# Antibody contacts on a Geomonas PilZ domain

The antibody Fv covers a surface of short strands and loops on a PilZ domain-containing protein from Geomonas, where a hydrophobic patch lies among acidic side chains. Every structure here, and every gain, loss or absence of change, is a computational estimate rather than a measurement.

Target sequence: MRDYINRKSVRYQGQIPVEVKQGMGLTRNFSTSGIYFVTDQPVALDERLEVVMLLDYQHIGQRVRLHCMSDVVRVEPCDELLGVAVAVEGCRFELVMEDVEAPRVDGGPCGHA

Starting antibody: VH: EVQLVESGGGLVQPGGSLRLSCAASGYTSRAYQMNWVRQAPGKGLEWVGRIFAYFGYSQYSGKFKGRFTISADTSKNTAYLQMNSLRAEDTAVYYCARFSQLTPEISRVWGQGTLVTVSS VL: DIQMTQSPSSLSASVGDRVTITCRSSQSLQDLNGNNYLEWYQQKPGKAPKLLIYKASNLQSGVPSRFSGSGSGTDFTLTISSLQPEDFATYYCFQLLFGTLTFGQGTKVEIK

Structure prediction before any mutation:
């Protein structure tokens, strides 16, 4: 299992809300170079996609929108939604001055990125 | 075809609370957004907020300062708008609007609206 | 929130006239693929709004071809090429790119 991972790549498991196109998604896992998320938005293979991760640092009352420029590398069915993997080219920060309510996590049947 | 019916409007005193319902009929996937939009008499359309039904995630216009909460019960194909600490300026017709995104054809279905009057 | 400003606030025109309504957003509504997430709605008194144009320039099914949308980024236009009596209504632009959503303040079109 670990011998095919370049020892510098780490994927984190976590459900972070993302904004994409006209709607949203919820991550299942991510790394510095890739994000897997489930979305209610139509997404096609090889599409360029801006994925905005909504990070909430509640202990300091700070919210950050992390704008990730990405390319879609995999699209698969996920329940009534789509599971999408993107390769991240780069990100930029946007500080938010007021709290945004965090989503309720459903835990859905999909999550095998 | 999807149809939406709002209900729960009526007369309420300032400081009171009211819960609006938006019931969908026809085919319903949980992959939709339900929006609440209001229109005060003689005024323009104002977006209140939305819920992403599958995720249970809600977003709101900042104008309402946490007084309104949007929820959904997907087993009943119904979305709700809970309004608290109502003020006279909340008097409006409240519409729900269902936005579907995972179909080839764009869908924007609106209800007929329900009137909320906030008056002593 | 993204601010949406329509111009004019109202206008009067005759049947057959070409009518244009503009909408300006405080931020670009264009995504990386060139799609502009701007919609135009028509609302008649006592009725729910009706979608006319989506993604800035795509005519919704069942909407007469005299309606058209144009523009990109922050500046958008709705055009009615030959105004008809049934076009008496208020028109709204609506942005739905990320985050919170916003209507313009509306443009009332009156027929002389």
């Amino acid at each position: 299992m670990r011998d095919y991972i370049n020892r510098k790549s780490v994927r984190y498991q976590g459900q972070i809300p993302v904004e994409v196109k006209q709607g949203m998604g919820l991550t299942r896992n991510f790394s510095t170079s890739g994000i897997y998320f489930v979305t209610d938005q139509p997404v096609a293979l090889d599409e360029r996609l801006e994925v905005v991760m909504l990070l909430d640092y509640q202990h300091i009352g700070q919210r950050v929108r992390l704008h990730c420029m990405s390319d879609v590398v995999r699209v698969e069915p996920c329940d009534e939604l789509l599971g999408v993997a993107v390769a991240v080219e780069g990100c930029r920060f946007e500080l938010v001055m007021e709290d945004v309510e965090a989503p309720r996590v459903d835990g859905g049947p999909c999550g095998h990125a | 075809e999807v149809q939406l019916v709002e209900s729960g409007g009526g007369l309420v005193q300032p400081g009171g609370s009211l819960r609006l319902s938006c019931a969908a009929s026809g085919y319903t996937s949980r992959a939709y957004q339900m929006n609440w939009v209001r229109q005060a008499p003689g005024k323009g359309l104002e977006w209140v907020g939305r819920i992403f039904a599958y995720f249970g995630y809600s977003q709101y216009s900042g104008k309402f300062k946490g007084r309104f909460t949007i929820s959904a019960d997907t087993s009943k194909n119904t979305a709700y708008l809970q309004m608290n600490s109502l003020r006279a300026e909340d008097t409006a017709v409240y519409y729900c609007a269902r936005f579907s995104q995972l179909t080839p054809e764009i869908s924007r279905v609106w209800g007929q609206g329900t009137l909320v009057t906030v008056s002593s | 929130d993204i601010q949406m400003t329509q111009s004019p606030s109202s206008l009067s025109a005759s049947v057959g006239d070409r009518v244009t309504i503009t909408c300006r957003s405080s931020q670009s509504l264009q995504d990386l693929n060139g799609n502009n997430y701007l919609e135009w709605y028509q609302q008649k008194p006592g009725k729910a709004p009706k979608l006319l144009i989506y993604k800035a320039s795509n005519l919704q099914s069942g909407v007469p071809s005299r309606f058209s949308g144009s523009g990109s980024g922050t500046d958008f236009t709705l055009t009615i090429s030959s105004l008809q009596p049934e076009d008496f209504a208020t028109y709204y632009c609506f942005q739905l790119l990320f985050g919170t959503l916003t209507f313009g303040q509306g443009t009332k079109v009156e027929i002389k």

The heavy chain covers target Met24, Leu26, Val38 and Leu81 and the acidic pair Asp79 and Glu80. The light chain lies along target Glu19 to Gln22 and Glu47 to Glu50. Antibody residues are labelled heavy or light and numbered sequentially along each chain. Each round is compared with the parent sequence, the best design so far.

## Round 1

Leucine in place of both heavy Arg50 and light Asn33, with histidine in place of light Leu96, is predicted to be strongly deleterious. Arg50 loses its hydrogen bond to the target Gln22 backbone, and Asn33 its bonds to target Glu47 and the Arg48 backbone. Leu33 packs against target Glu50 instead, His96 leaves Gln22, and the pose shifts. Leucine side chains cannot hydrogen-bond, which probably contributes.

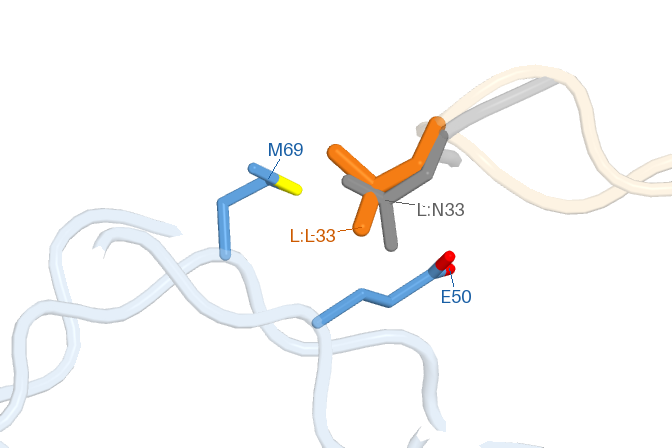
Leucine in place of light Asn33 near target Glu50 and Met69, with the old binder overlaid on the new pose (old side chain gray, new orange, target blue). Dashes in these pictures mark polar contacts in a single prediction; the text goes by what most predictions agree on, which may be fewer bonds.

## Round 2

Tryptophan in place of heavy Phe52, serine in place of heavy Gly56 and glutamine in place of heavy Ser58 underperform in silico. Trp52 still covers target Gly23 and Met24 and reaches Asp40, while the other positions remain marginal. Polar links to target Gln22, Asp79 and Glu80 disappear elsewhere, so the added bulk may displace neighbors.

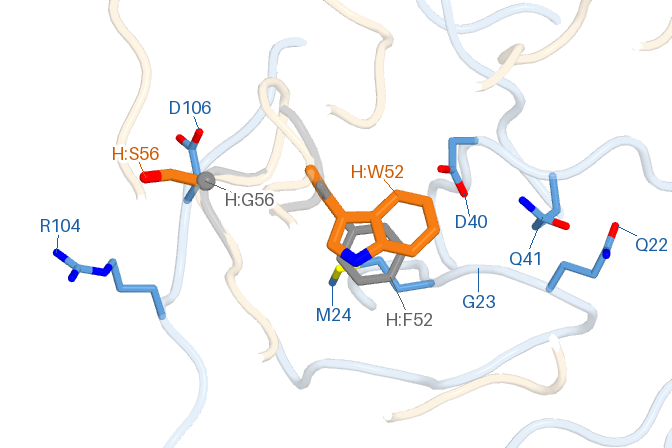
Heavy Trp52 and Ser56 with target Gly23, Met24, Asp40 and Arg104.

## Round 3

Histidine in place of heavy Tyr57, asparagine in place of heavy Leu102 and serine in place of light Tyr37 are predicted to be neutral. His57 stays on target Met24 and adds a hydrogen bond to the Glu101 backbone. Asn102 and Ser37 give up most of their predecessors' packing, losses that make the even result hard to explain.

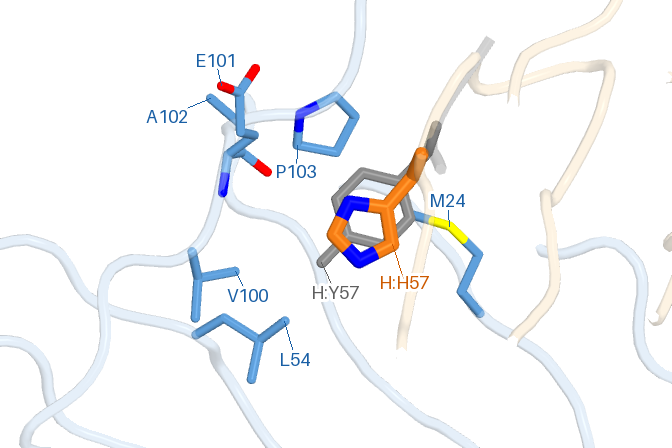
Histidine in place of heavy Tyr57 beside target Met24, Glu101 and Pro103.

## Round 4

With threonine in place of heavy Ser29 and histidine in place of light Tyr37, the design comes out behind in the prediction. Thr29 keeps the hydrogen bond to target Glu80. His37 gains one to target Gln22 but leaves Lys21. Losses elsewhere, including heavy Gln59's bond to target Glu19, may outweigh that gain.

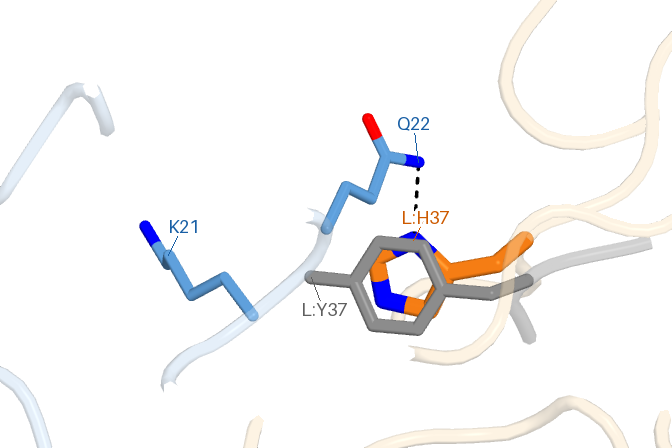
Histidine in place of light Tyr37 beside target Lys21 and Gln22.

## Round 5

Leucine in place of heavy Tyr54 and valine in place of heavy Leu102 are far inferior by the score. No reliable pose emerges. In the parent, Tyr54 hydrogen-bonds to target Asp79, and both residues pack against target Leu81, so changing that residue's two neighbors together may be the problem.

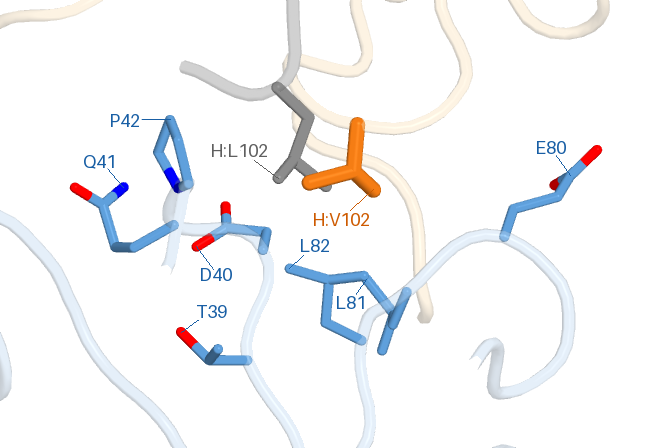
Valine in place of heavy Leu102 near target Pro42, Leu81 and Leu82.

## Round 6

Given tyrosine in place of heavy Phe55 and phenylalanine in place of heavy Leu102, the modelled interaction gets much weaker. The placement becomes uncertain. The parent's Phe55 nestles among target Met24, Leu26, Val38 and Leu81, a largely nonpolar site that may lack room for a hydroxyl.

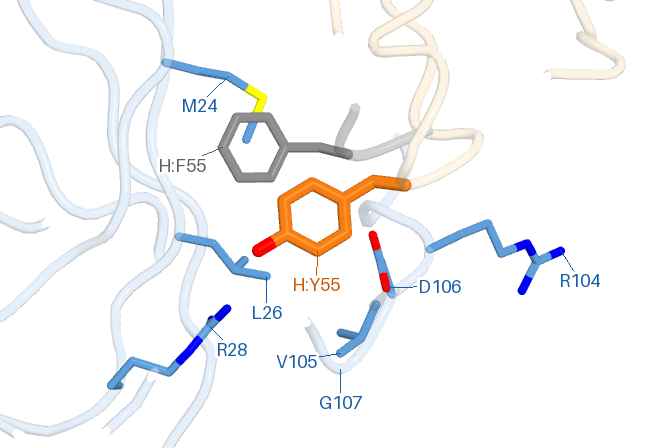
Tyrosine in place of heavy Phe55, overlaid on the earlier pose, near target Met24 and Leu26.

## Round 7

Leucine in place of heavy Met34, valine in place of heavy Ile106 and tyrosine in place of light Phe98 outperform the parent in silico. Neither heavy position holds a steady target contact before or after. Phe98 packs against target Glu19, Val20, Glu50 and Val52, whereas Tyr98 only grazes Glu19 and Arg65. These contacts do not explain the gain. All three mutations enter the parent sequence.

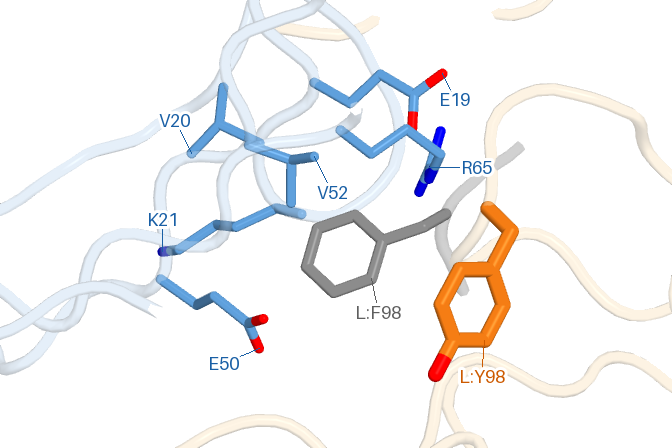
Tyrosine in place of light Phe98 near target Glu19, Glu50 and Arg65.

## Round 8

Tyrosine in place of heavy Phe52 with valine in place of heavy Tyr54 falls far behind in the prediction. The complex cannot be placed reliably. Valine cannot make Tyr54's hydrogen bond to target Asp79, and Tyr52 adds a hydroxyl to a ring that rests on target Gly23 and Met24. Their effects cannot be separated here.

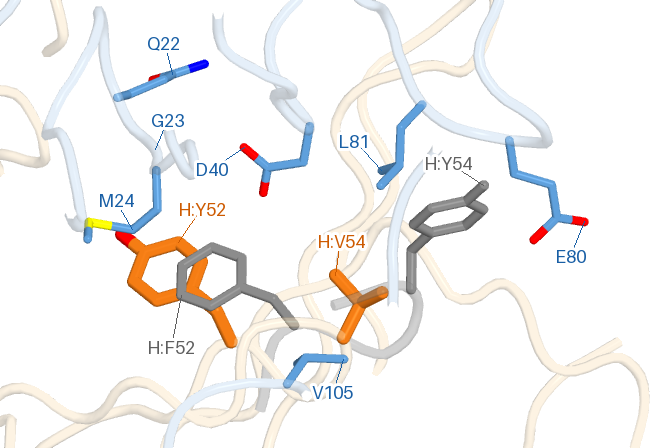
Heavy Tyr52 and Val54 with target Gly23, Met24 and Leu81.

## Round 9

Threonine in place of heavy Ser29, tyrosine in place of heavy Phe52 and valine in place of heavy Gln101 are predicted to be highly deleterious. Again the pose is unresolved. Ser29 and Gln101 only brush the target in this parent, so suspicion falls on Tyr52, shared with round 8.

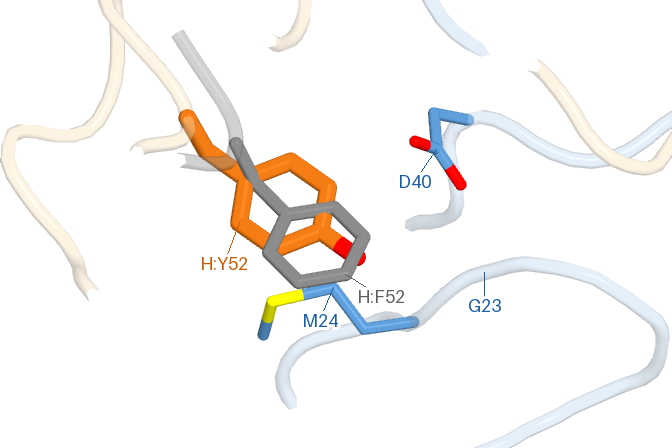
Tyrosine in place of heavy Phe52, overlaid on the earlier pose, near target Gly23, Met24 and Asp40.

## Round 10

Arginine in place of both heavy Tyr57 and light Gly99, with glycine in place of light Asn33, underperforms badly in silico. Arg57 preserves packing on target Pro17 and Met24. Gly33 forfeits the hydrogen bonds to target Glu47 and Arg48, while Arg99 packs on target Glu19 but approaches target Arg65. Lost bonds and charge repulsion are both plausible costs.

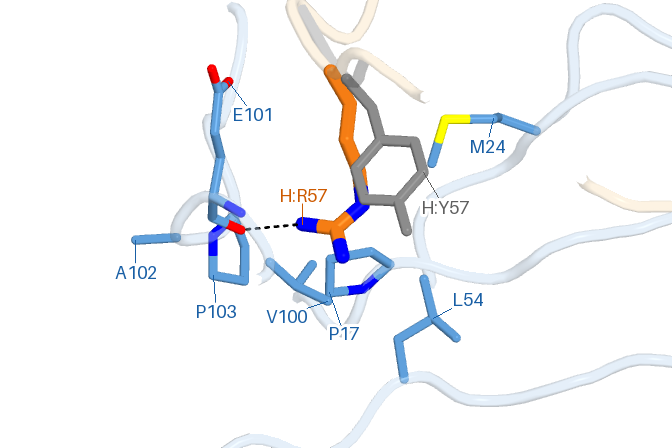
Arginine in place of heavy Tyr57 near target Pro17 and Met24, with the old binder overlaid on the new pose.

## Round 11

With tryptophan in place of heavy Phe55, isoleucine in place of heavy Leu102 and phenylalanine in place of light Gly99, the modelled interaction weakens sharply. No dependable pose remains. Trp55 may overfill the site around target Leu26 and Val38, and Phe99 adds a ring where glycine lies near target Glu19.

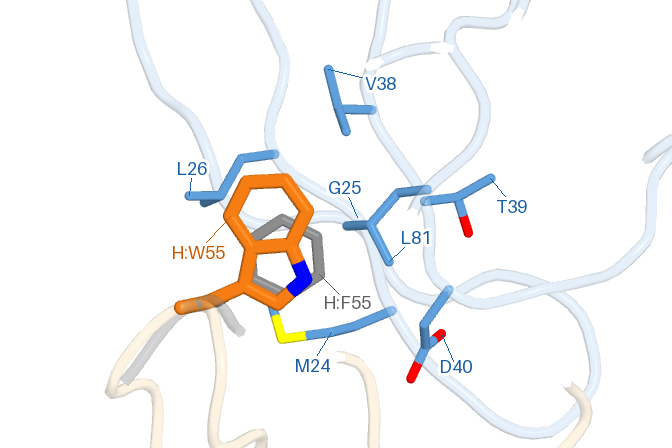
Tryptophan in place of heavy Phe55, overlaid on the earlier pose, among target Met24, Leu26, Val38 and Leu81.

## Round 12

Leucine in place of heavy Phe52 and alanine in place of light Asn33 are markedly inferior by the score. The model settles on no trustworthy arrangement. The pair removes a flat ring from target Gly23 and Met24 and an amide from target Glu47 and Arg48, and either could matter.

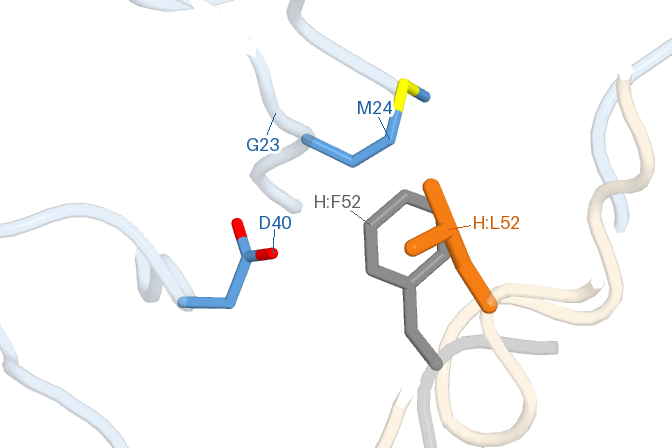
Leucine in place of heavy Phe52 near target Gly23, Met24 and Asp40.

## Round 13

Phenylalanine in place of heavy Leu102 and aspartate in place of light Tyr37 come out level in the prediction. Phe102 keeps target Asp40, Leu81 and Leu82 but leaves Gln41 and Pro42. Asp37 trades packing for a hydrogen bond to target Gln22. This tolerance of Phe102 points toward Tyr55 as the likelier problem in round 6.

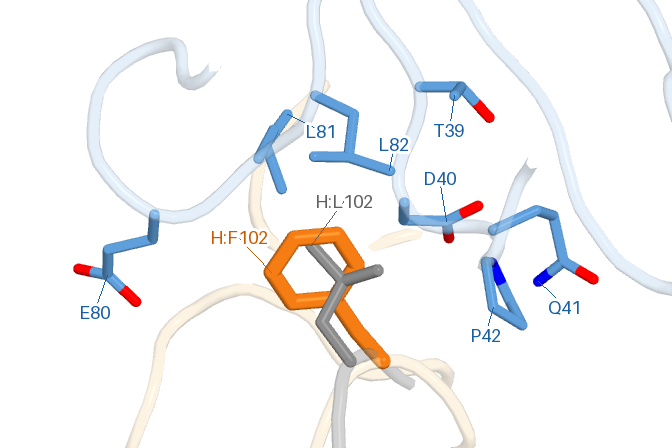
Phenylalanine in place of heavy Leu102 beside target Asp40, Leu81 and Leu82.

## Round 14

Lysine in place of heavy Ala31, arginine in place of heavy Tyr54 and glycine in place of heavy Gln101 are predicted to be strongly deleterious. Yet Lys31 forms a salt bridge with target Glu80, and Arg54 another with Asp79. Arg54 loses tyrosine's packing on target Leu81, and Gly101 may loosen its loop. Exposed salt bridges often yield little, since water already solvates both partners.

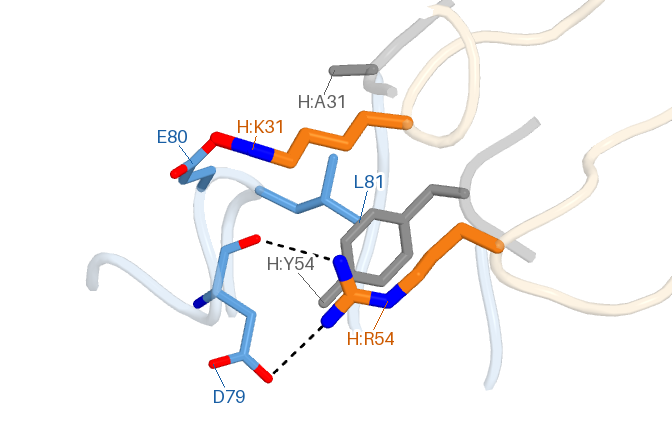
Heavy Arg54 and Lys31 with target Asp79, Glu80 and Leu81.

## Round 15

With valine in place of heavy Tyr54 and tryptophan in place of heavy Arg108, the modelled interaction gets stronger. Val54 gives up target Asp79 but packs on Leu81 and Pro109. Trp108 has no steady target contact, whereas Arg108 grazed Gln22. Heavy Phe99 and Gln101 gain packing on target Gln22 and Pro42, respectively, suggesting that their loop settles differently. Both mutations join the parent sequence, and Val54's presence here further implicates Tyr52 in round 8.

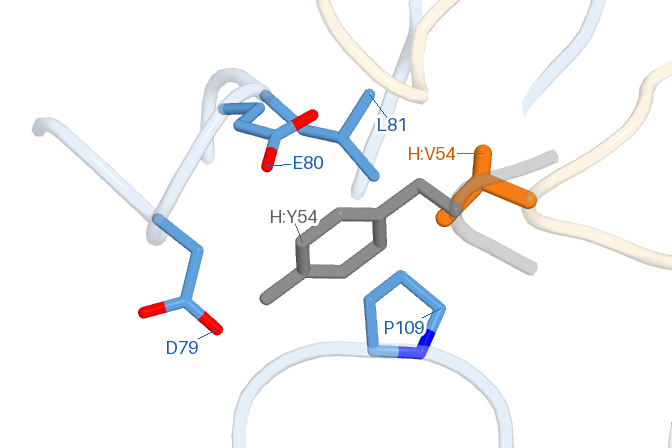
Valine in place of heavy Tyr54 near target Asp79, Leu81 and Pro109.

## Round 16

Histidine in place of heavy Ser29 and lysine in place of heavy Arg30 are predicted to be neutral. His29 exchanges a hydrogen bond to target Glu80 for packing. Lys30 retains arginine's packing and backbone hydrogen bond to Glu80, a bond that needs no particular side chain.

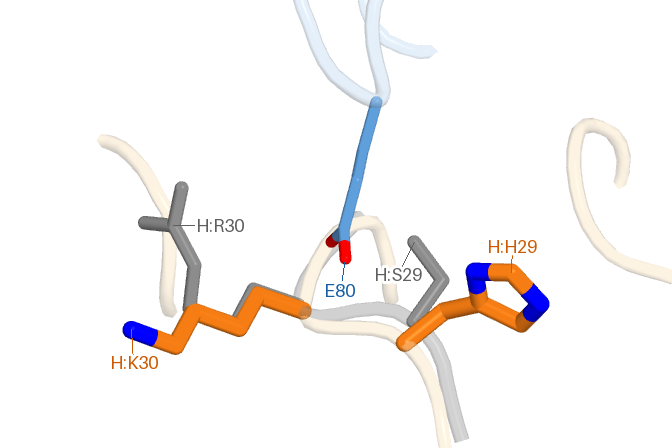
Heavy Lys30 and His29 beside target Glu80.

## Round 17

Threonine in place of heavy Ser29 and tyrosine in place of heavy Val54 match the parent in silico. Thr29 loses the hydrogen bond to target Glu80. Tyr54 regains its bond to target Asp79 while packing on Leu81 and Pro109. This near-reversal hints that Trp108 contributes to round 15's gain, although no variant isolates it.

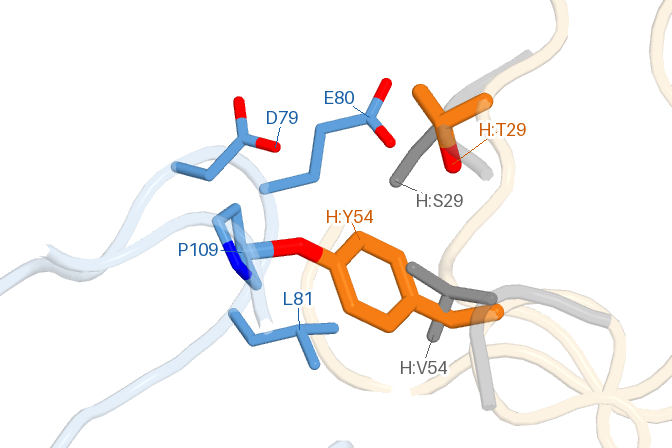
Heavy Tyr54 and Thr29 with target Asp79, Glu80, Leu81 and Pro109.

## The resulting design

The best design comes from round 15 and is superior to the start by the score, with a confidently modelled interface. It carries heavy Leu34, Val54, Val106 and Trp108 and light Tyr98. In this model, Tyr98 hydrogen-bonds to target Glu50 and, backbone to backbone, to Lys21.

Final antibody: VH: EVQLVESGGGLVQPGGSLRLSCAASGYTSRAYQLNWVRQAPGKGLEWVGRIFAVFGYSQYSGKFKGRFTISADTSKNTAYLQMNSLRAEDTAVYYCARFSQLTPEVSWVWGQGTLVTVSS VL: DIQMTQSPSSLSASVGDRVTITCRSSQSLQDLNGNNYLEWYQQKPGKAPKLLIYKASNLQSGVPSRFSGSGSGTDFTLTISSLQPEDFATYYCFQLLYGTLTFGQGTKVEIK

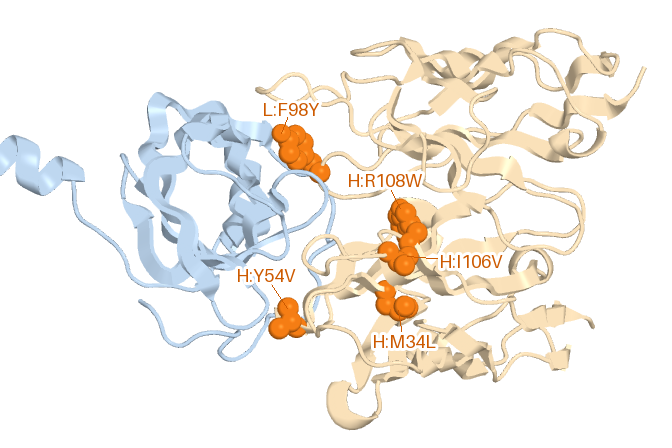
The whole final complex, with the target pale blue, the binder pale orange and side chains that differ from the start as orange spheres.

## What the target favors

These preferences are inferences, because every round combines mutations. The predictions favor phenylalanine at heavy 55, against target Met24, Leu26, Val38 and Leu81, and at heavy 52, over target Gly23 and Met24. They also favor keeping polar anchors: light Asn33 at target Glu47 and Arg48, and heavy Arg50 at the target Gln22 backbone. Every variant that replaces one of these four comes out behind.

Heavy 54 suits valine or tyrosine packed on target Leu81, and light Tyr98 suits the polar edge at target Glu50. Heavy 29, 30, 57 and 102 and light 37 accept some substitutions without predicted gain. The predictions discourage enlarging the two central phenylalanines, adding bulk or positive charge at light Gly99 near target Arg65, and trading packing for salt bridges at target Asp79 and Glu80.